# Mutations in a minibinder against a Stutzerimonas type II secretory pathway component

The binder covered an exposed β-strand of the target, together with the neighboring face of the sheet and the surrounding loops. The target was a type II secretory pathway component from the Stutzerimonas stutzeri subgroup, possibly a single domain of it, and the binder was a 75-residue minibinder. All complexes were modelled, and the binding outcomes are predictions drawn from them rather than measurements.

Target sequence: MTAAVERQAPATLHLQAIFRGAQSARAVLNGQSLRVGDTLADARVLAINTNSVLIERDGQQQTLRLVAPIITPSQVRP

Starting binder sequence: MIKIKNKNAYIEAVIERALGGDGYYVEMFVEFKSGSKLPVEITASSKELAELYVKILIEMAKNGEESAFDDMNLA

The predicted pose of the binder on its target:
Amino acid sequence: MTAAVERQAPATLHLQAIFRGAQSARAVLNGQSLRVGDTLADARVLAINTNSVLIERDGQQQTLRLVAPIITPSQVRP
Amino acid sequence: MIKIKNKNAYIEAVIERALGGDGYYVEMFVEFKSGSKLPVEITASSKELAELYVKILIEMAKNGEESAFDDMNLA
């Protein structure tokens, strides 16, 4: 069976940017602009958040995070 | 702050550096002459990427490419 040749290690996905509009969102992974439901390197985009993307690869969910820092002075939360 | 107005659109954009870090956040607002008002938020891993994406979106808006802007197509 040729399946063994096709079971290569998945390419590493690098989250580079997130775009959020009123009705749409896109994530840039490895230079590719993807919407929820799109696939790249056997990973499907499940959700796009402000600074992270949830993907599903081989039945496993993984959160990709932007390296964008979210450090603010002592913010009060509700 | 960036403010641009031409025959097709009015555009505002702000690029903010995140405190204590290396990420960049963009708040953009575009109003096309059709009356559509389209907010866009971008989070980018570098200043260069943030500036590139803002430039691309500004050009789309200036050219009246409302559908492409709304879909955020960077191709």

At the start, the binder's fourth strand and the following loop paired with the target strand: E41, T43 and S45 formed backbone hydrogen bonds with target R20, I18 and Q16, respectively. Binder residues I42, Y53, M72 and L74 gathered around target F19, and D71 formed a salt bridge with target R26.

Each variant was made from, and compared with, the working design, meaning the best design up to that point. Target residues are labelled as such, and all others belong to the binder.

## Variant 1: G23Y, K33S, K55R

G23Y, K33S and K55R together improved predicted binding. The loop glycine at position 23 had made no lasting contact, whereas tyrosine hydrogen-bonded to target N51 and lay against target L66. A ring bearing a hydroxyl suits such a mixed polar and nonpolar patch. Positions 33 and 55 stayed off the interface, making G23Y the likeliest contributor, although it was not tested alone. All three mutations entered the working design.

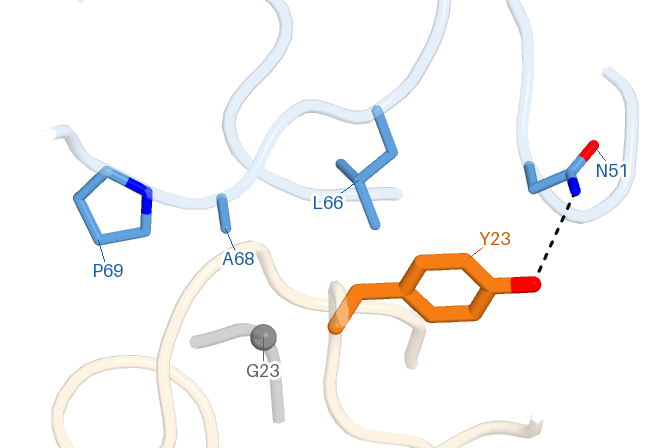
G23Y beside target N51, L66, A68 and P69, with the old residue in gray, the new side chain in orange and target residues in blue. Each close-up shows one of several predicted models, with close polar atoms joined by dashes; some don't hold up in repeat predictions, and the text doesn't count them.

## Variant 2: K3I, D70H, A75Q

With K3I, D70H and A75Q, the modelled interaction got weaker. The terminal A75 had rested against target Q32 and S33, but the longer, polar glutamine found no stable partner. H70 bonded to target S24 through its backbone, and position 3 remained out of contact. The salt bridge from D71 to target R26 also disappeared, which may have contributed. The mutations were dropped.

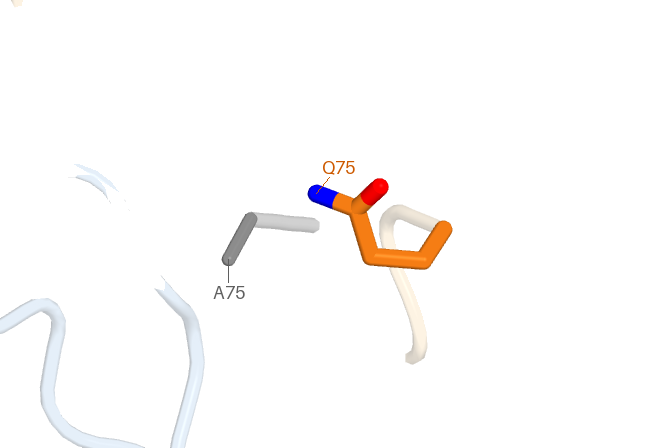
A75Q, with the old binder superimposed on the new pose and no target residue near enough to draw.

## Variant 3: P39T, V40A, N73Q

Predicted binding was greatly reduced by P39T, V40A and N73Q, and none was kept. In the fourth strand, P39 had sat against target A22, while T39 and A40 only grazed the target. N73 had leaned on target R26 and hydrogen-bonded to target S33; glutamine, one methylene longer, did neither. D71 also lost its backbone bond and salt bridge to target R26, suggesting a loosened C-terminal segment.

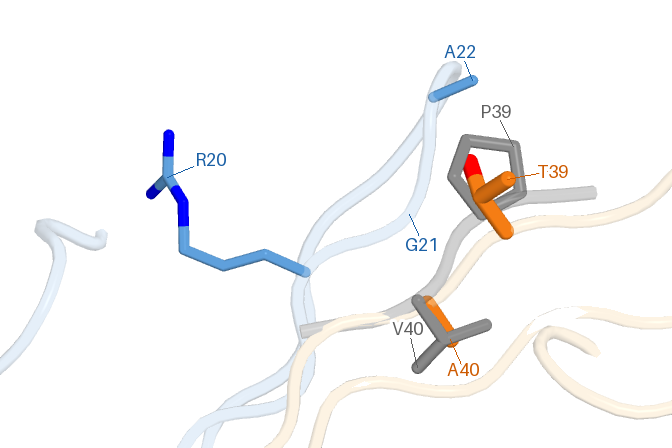
P39T and V40A alongside target R20, G21 and A22.

## Variant 4: Y53I, D71E, N73W

The combination of Y53I, D71E and N73W was computed to be strongly unfavorable and was discarded. In the first helix, I53 still reached target F19 but no longer target A17. E71 retained the backbone bond to target R26 without the salt bridge, so preserving the charge did not preserve the pairing. W73 exchanged contacts with target R26 and S33 for one with target F19, possibly displacing M72, which left that ring.

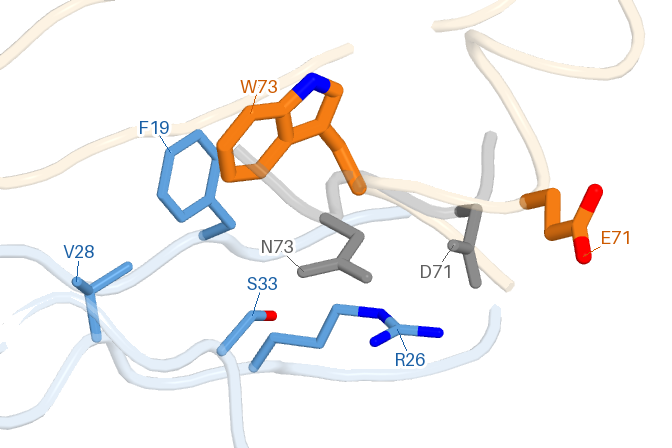
N73W and D71E with target F19, R26, V28 and S33.

## Variant 5: I42V, M72V, L74F

The variant carrying I42V, M72V and L74F was much less likely to bind, by the model. V42 and F74 both maintained contact with target F19. The larger change was at loop position 72, where methionine had spanned target F19, R20, G21 and S24, and valine merely brushed target R26. Reshaping three neighbors of one ring at once may have spoiled their joint fit. The working design stayed as it was.

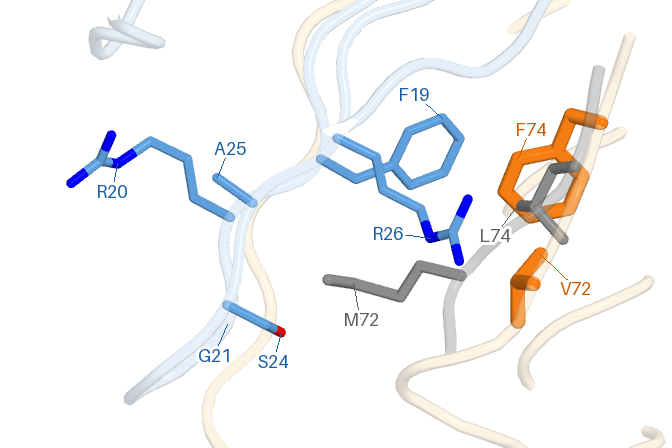
M72V and L74F near target F19, R20, G21, S24, A25 and R26.

## Variant 6: L52H, M72V

Pairing L52H with M72V reduced predicted binding, and the pair was set aside. Position 52, in the first helix, lay off the interface with either residue. V72 gave up the broad contacts of methionine for a glancing one with target S33, and N73 let go of target R26 and S33. The loop appeared less well seated in this combination.

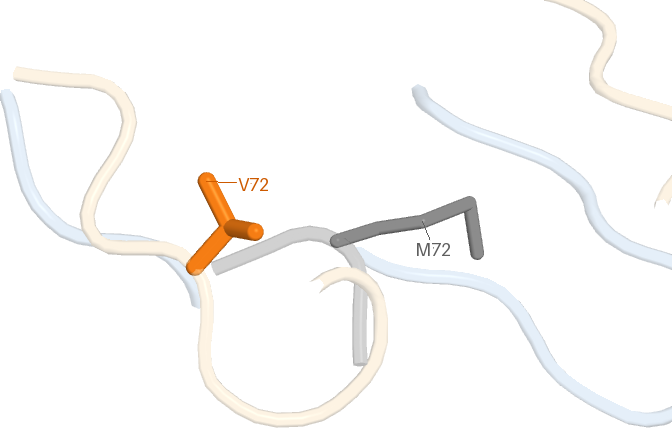
M72V, with the old binder overlaid on the new pose and no target residue within drawing range.

## Variant 7: A44V, L49M, M72V

The modelled interaction got stronger with A44V, L49M and M72V. In the pairing strand, A44 had only skimmed the target, whereas valine, a β-branched residue well suited to strands, settled against target A17. M49 had no persistent contact, and V72 this time stayed on target F19.

F69 and D70 gained backbone hydrogen bonds with target A22 and Q23, while S45 lost its bonds to target Q16. Given variants 5 and 6, the effect of valine at position 72 probably depended on the accompanying mutations. All three were carried forward.

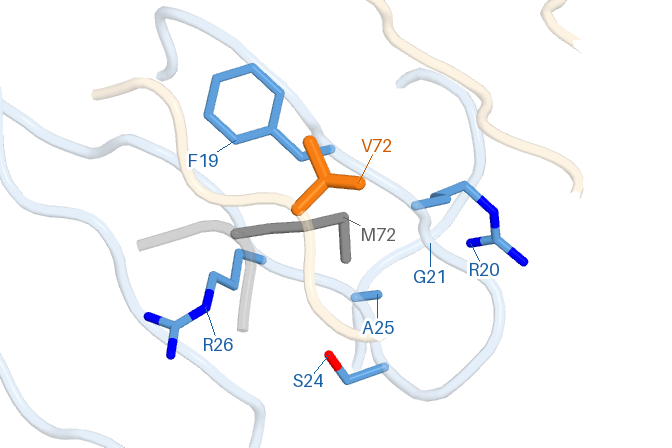
M72V among target F19, R20, G21, S24, A25 and R26.

## Variant 8: E41D, V44T, A75L

E41D, V44T and A75L sharply reduced predicted binding and were not retained. E41 had lain along target R20 and formed a salt bridge with it; aspartate kept only the backbone bond, presumably for lack of reach. L75 lost the close fit of alanine against target V28 and S33, and Y23 parted from target N51. A new hydrogen bond from T44 to the backbone of target Q16 evidently did not compensate.

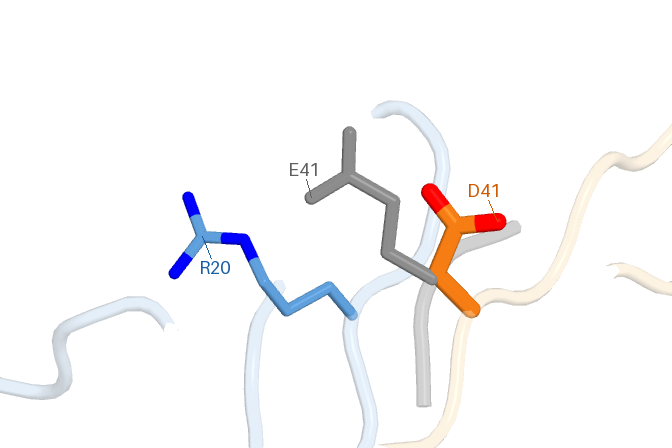
E41D next to target R20.

## Variant 9: I42V, D70H, L74F

By the model, I42V, D70H and L74F made binding far less likely. In the working design, I42 and L74 flanked target F19, and the D70 backbone bonded to target A22, Q23 and S24. The variant could not be placed reliably on the target, so its contacts offered no explanation. It was not taken further.

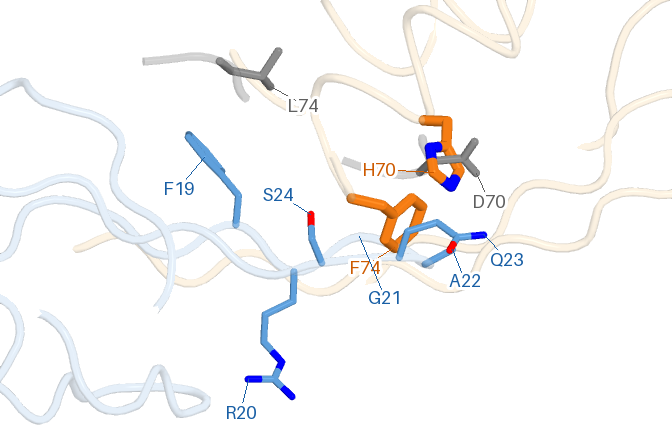
D70H and L74F, overlaid on the earlier design's pose, with target F19 through S24.

## Variant 10: Y23R, I42V, F69L

Y23R, I42V and F69L were computed to be highly unfavorable together and were dropped. Y23 had engaged target N51 and L66, I42 had touched target F19, and the F69 backbone had bonded to target A22. Removing two aromatic rings could have disturbed the interface or the binder's own packing, but no dependable pose was available to distinguish these possibilities.

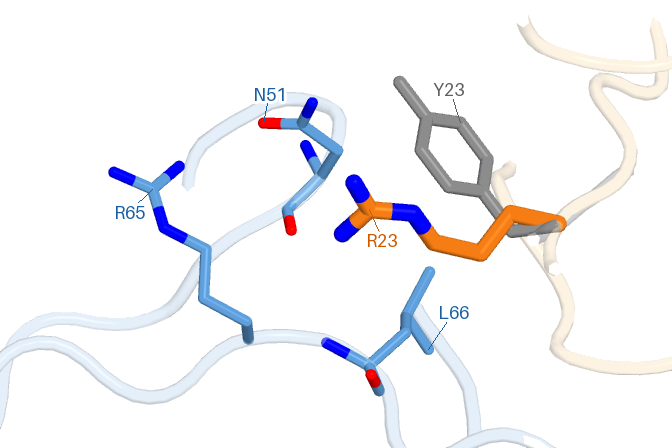
Y23R, superimposed on the earlier design's pose, near target N51, R65 and L66.

## Variant 11: S46M, N73D, L74F

Introducing S46M, N73D and L74F weakened the modelled interaction. M46 reached target P69 from a previously unengaged loop position. D73 preserved the contacts of asparagine and added a salt bridge to target R26, and F74 remained on target F19. These apparent gains did not explain the result, and the working design was left unaltered.

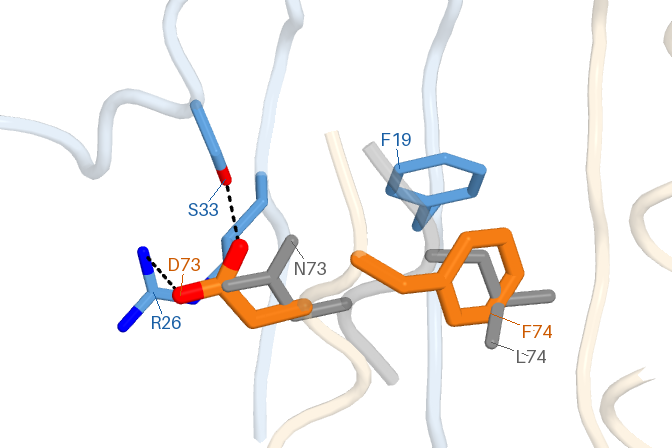
N73D and L74F with target F19, R26 and S33.

## Variant 12: E41L, S45A, Y53H

Predicted binding was much reduced with E41L, S45A and Y53H. L41 still lay along target R20 and kept the backbone bond, but an uncharged side chain could not form the salt bridge. A45 met target V67 and A68, and H53 offered target F19 a smaller, more polar ring. Backbone bonds from F69 and D70 to target A22, Q23 and S24 were also lost, leaving several possible causes. The variant was discarded.

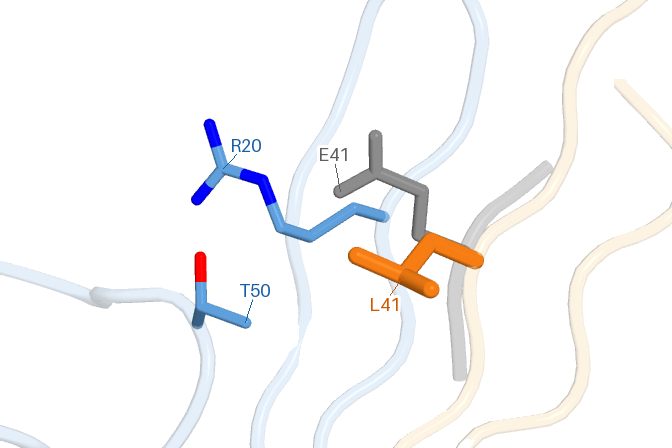
E41L beside target R20 and T50.

## Variant 13: I2M, L74F

I2M and L74F were computed to be favorable, and both joined the working design. Position 2 remained off the interface. At position 74, phenylalanine replaced leucine against target F19, plausibly allowing aromatic packing. The contacts also shifted elsewhere: P39 returned to target A22 and D71 gained a backbone bond to target R26, while F69 and D70 lost theirs to target A22 and Q23. L74F had appeared in three unfavorable combinations, so any benefit was either dependent on context or outweighed there.

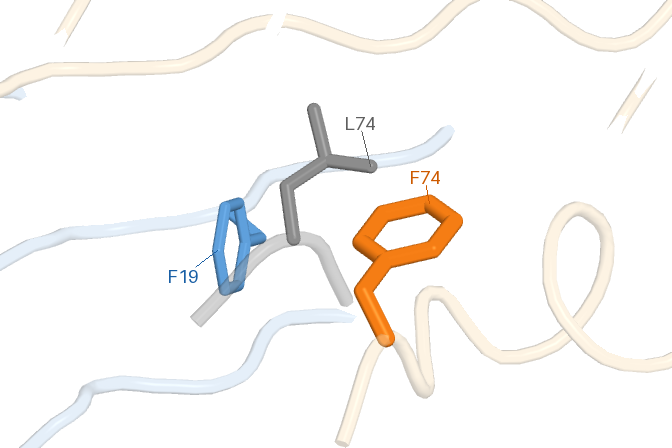
L74F next to target F19.

## Variant 14: D22Y, Y23W, V72L

With D22Y, Y23W and V72L, the design was less likely to bind, by the model. Position 22 stayed at the margin of the interface. W23 touched target N51 but lost the contact that tyrosine had made with target L66. L72 extended the footprint of valine to target R20 and G21, yet N73 came away from target R26. The added bulk seemed to cost existing contacts, and none of the mutations was kept.

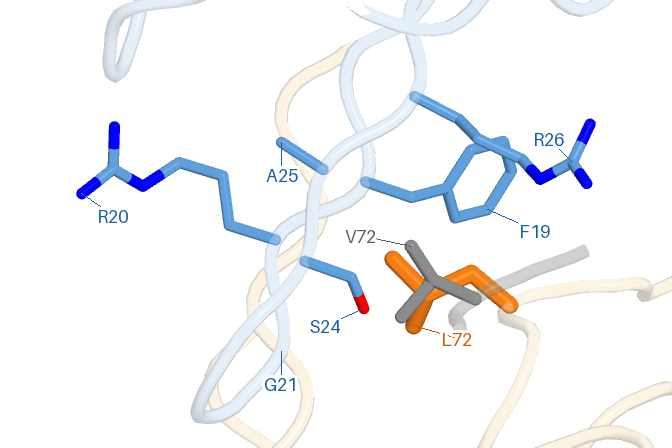
V72L with target F19, R20, G21, S24, A25 and R26.

## Variant 15: P39L, E41V, N73Y

The modelled interaction became far weaker with P39L, E41V and N73Y, which were dropped. All three original residues had been at the interface: P39 against target A22, E41 paired with the backbone of target R20, and N73 against target R26. The placement of the variant was too uncertain to show which replacement mattered.

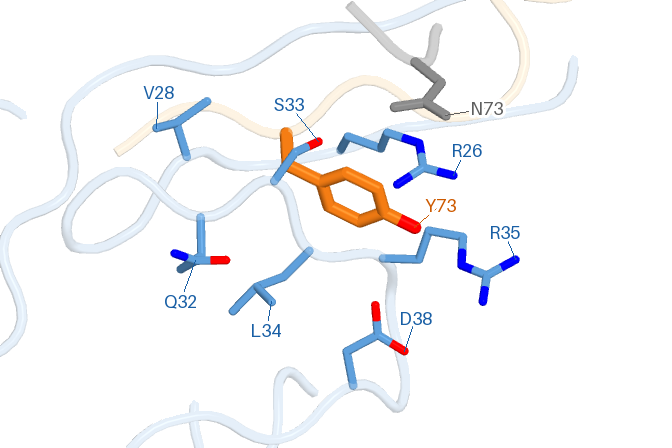
N73Y, overlaid on the earlier design's pose, among target residues including R26, V28, S33 and R35.

## Variant 16: G21S, D70H

G21S and D70H left predicted binding essentially unchanged and were not adopted. Loop position 21 had no lasting contact before or after. In the second helix, H70 made the same backbone hydrogen bond to target S24 as aspartate. A main-chain contact can survive a change of side chain, which suggested that D70H need not have caused the losses in variants 2 and 9.

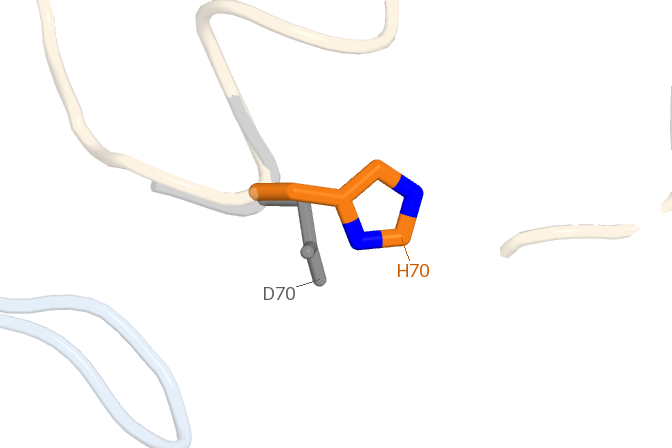
D70H, with no target residue close enough to be shown.

## Variant 17: I42V, S45A

The pair I42V and S45A was computed to be about neutral, so the working design stood. V42, one carbon smaller than isoleucine, still reached target F19. S45 had been only lightly engaged, whereas alanine nestled against the nonpolar target residues L66, V67 and A68. M49 also gained contact with target P69. The effects were either small or offset each other.

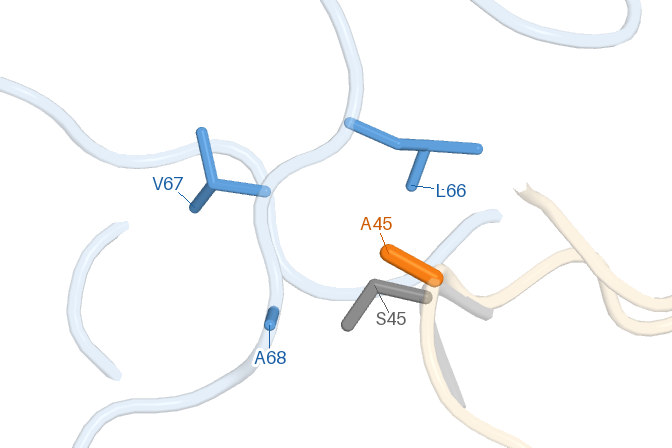
S45A near target L66, V67 and A68, with the old binder superimposed on the new pose.

## Variant 18: I42V, S45A, L52H

With I42V, S45A and L52H, predicted binding was again about the same as for the working design. V42 and A45 repeated their contacts from variant 17, and H52, like leucine, stayed clear of the target. Because the two variants differed only by L52H, that mutation appeared to matter little. None of the three was carried forward.

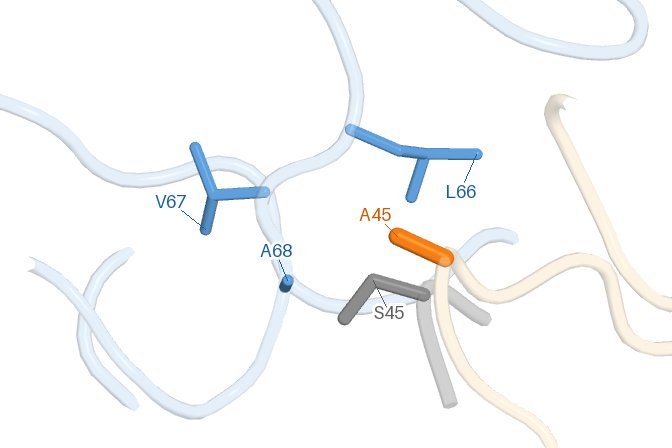
S45A alongside target L66, V67 and A68.

## Variant 19: S46T, D71N

S46T and D71N greatly reduced predicted binding and were not kept. T46 gained a contact with target P69. N71 retained the backbone bond to target R26, but its neutral amide, although similar in size to the carboxylate, could not form the salt bridge. Loss of that charge pair was the likelier cause, though S46T could not be excluded.

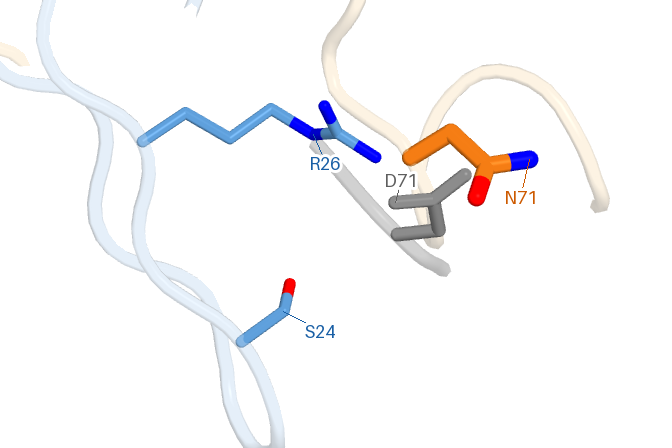
D71N beside target S24 and R26.

## The best design: I2M, G23Y, K33S, A44V, L49M, K55R, M72V, L74F

Variant 13 was the best design overall, combining its own mutations with those of variants 1 and 7. Its predicted binding was greatly improved over the start, and its interface was modelled with confidence.

Final binder sequence: MMKIKNKNAYIEAVIERALGGDYYYVEMFVEFSSGSKLPVEITVSSKEMAELYVRILIEMAKNGEESAFDDVNFA

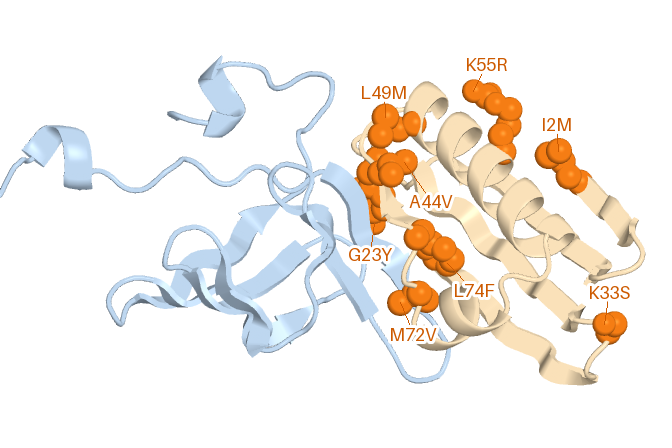
The whole final complex, with the target in pale blue, the binder in pale orange and side chains that differ from the start as orange spheres.

## What the predictions favored

The predictions favored a binder that paired with the target strand through the backbones of E41 and T43 and enclosed target F19 in nonpolar and aromatic side chains, here I42, Y53, V72 and F74. The best design also placed valine at position 44 against target A17 and tyrosine at position 23 across target N51 and L66. Since mutations came in groups, these preferences are inferences.

At target R26, the favored arrangement was aspartate at position 71, supplying a salt bridge, with asparagine at position 73 alongside. Every variant that replaced either had reduced predicted binding, as did every variant that replaced Y23, P39, E41 or Y53, or enlarged S46 or A75. Valine at position 42, alanine at 45 and histidine at 52 or 70 were tolerated in some combinations. By the model, the changes to avoid included seemingly conservative ones, such as E41D, D71E, D71N and N73Q, that altered the length or charge of side chains facing target R20 and R26.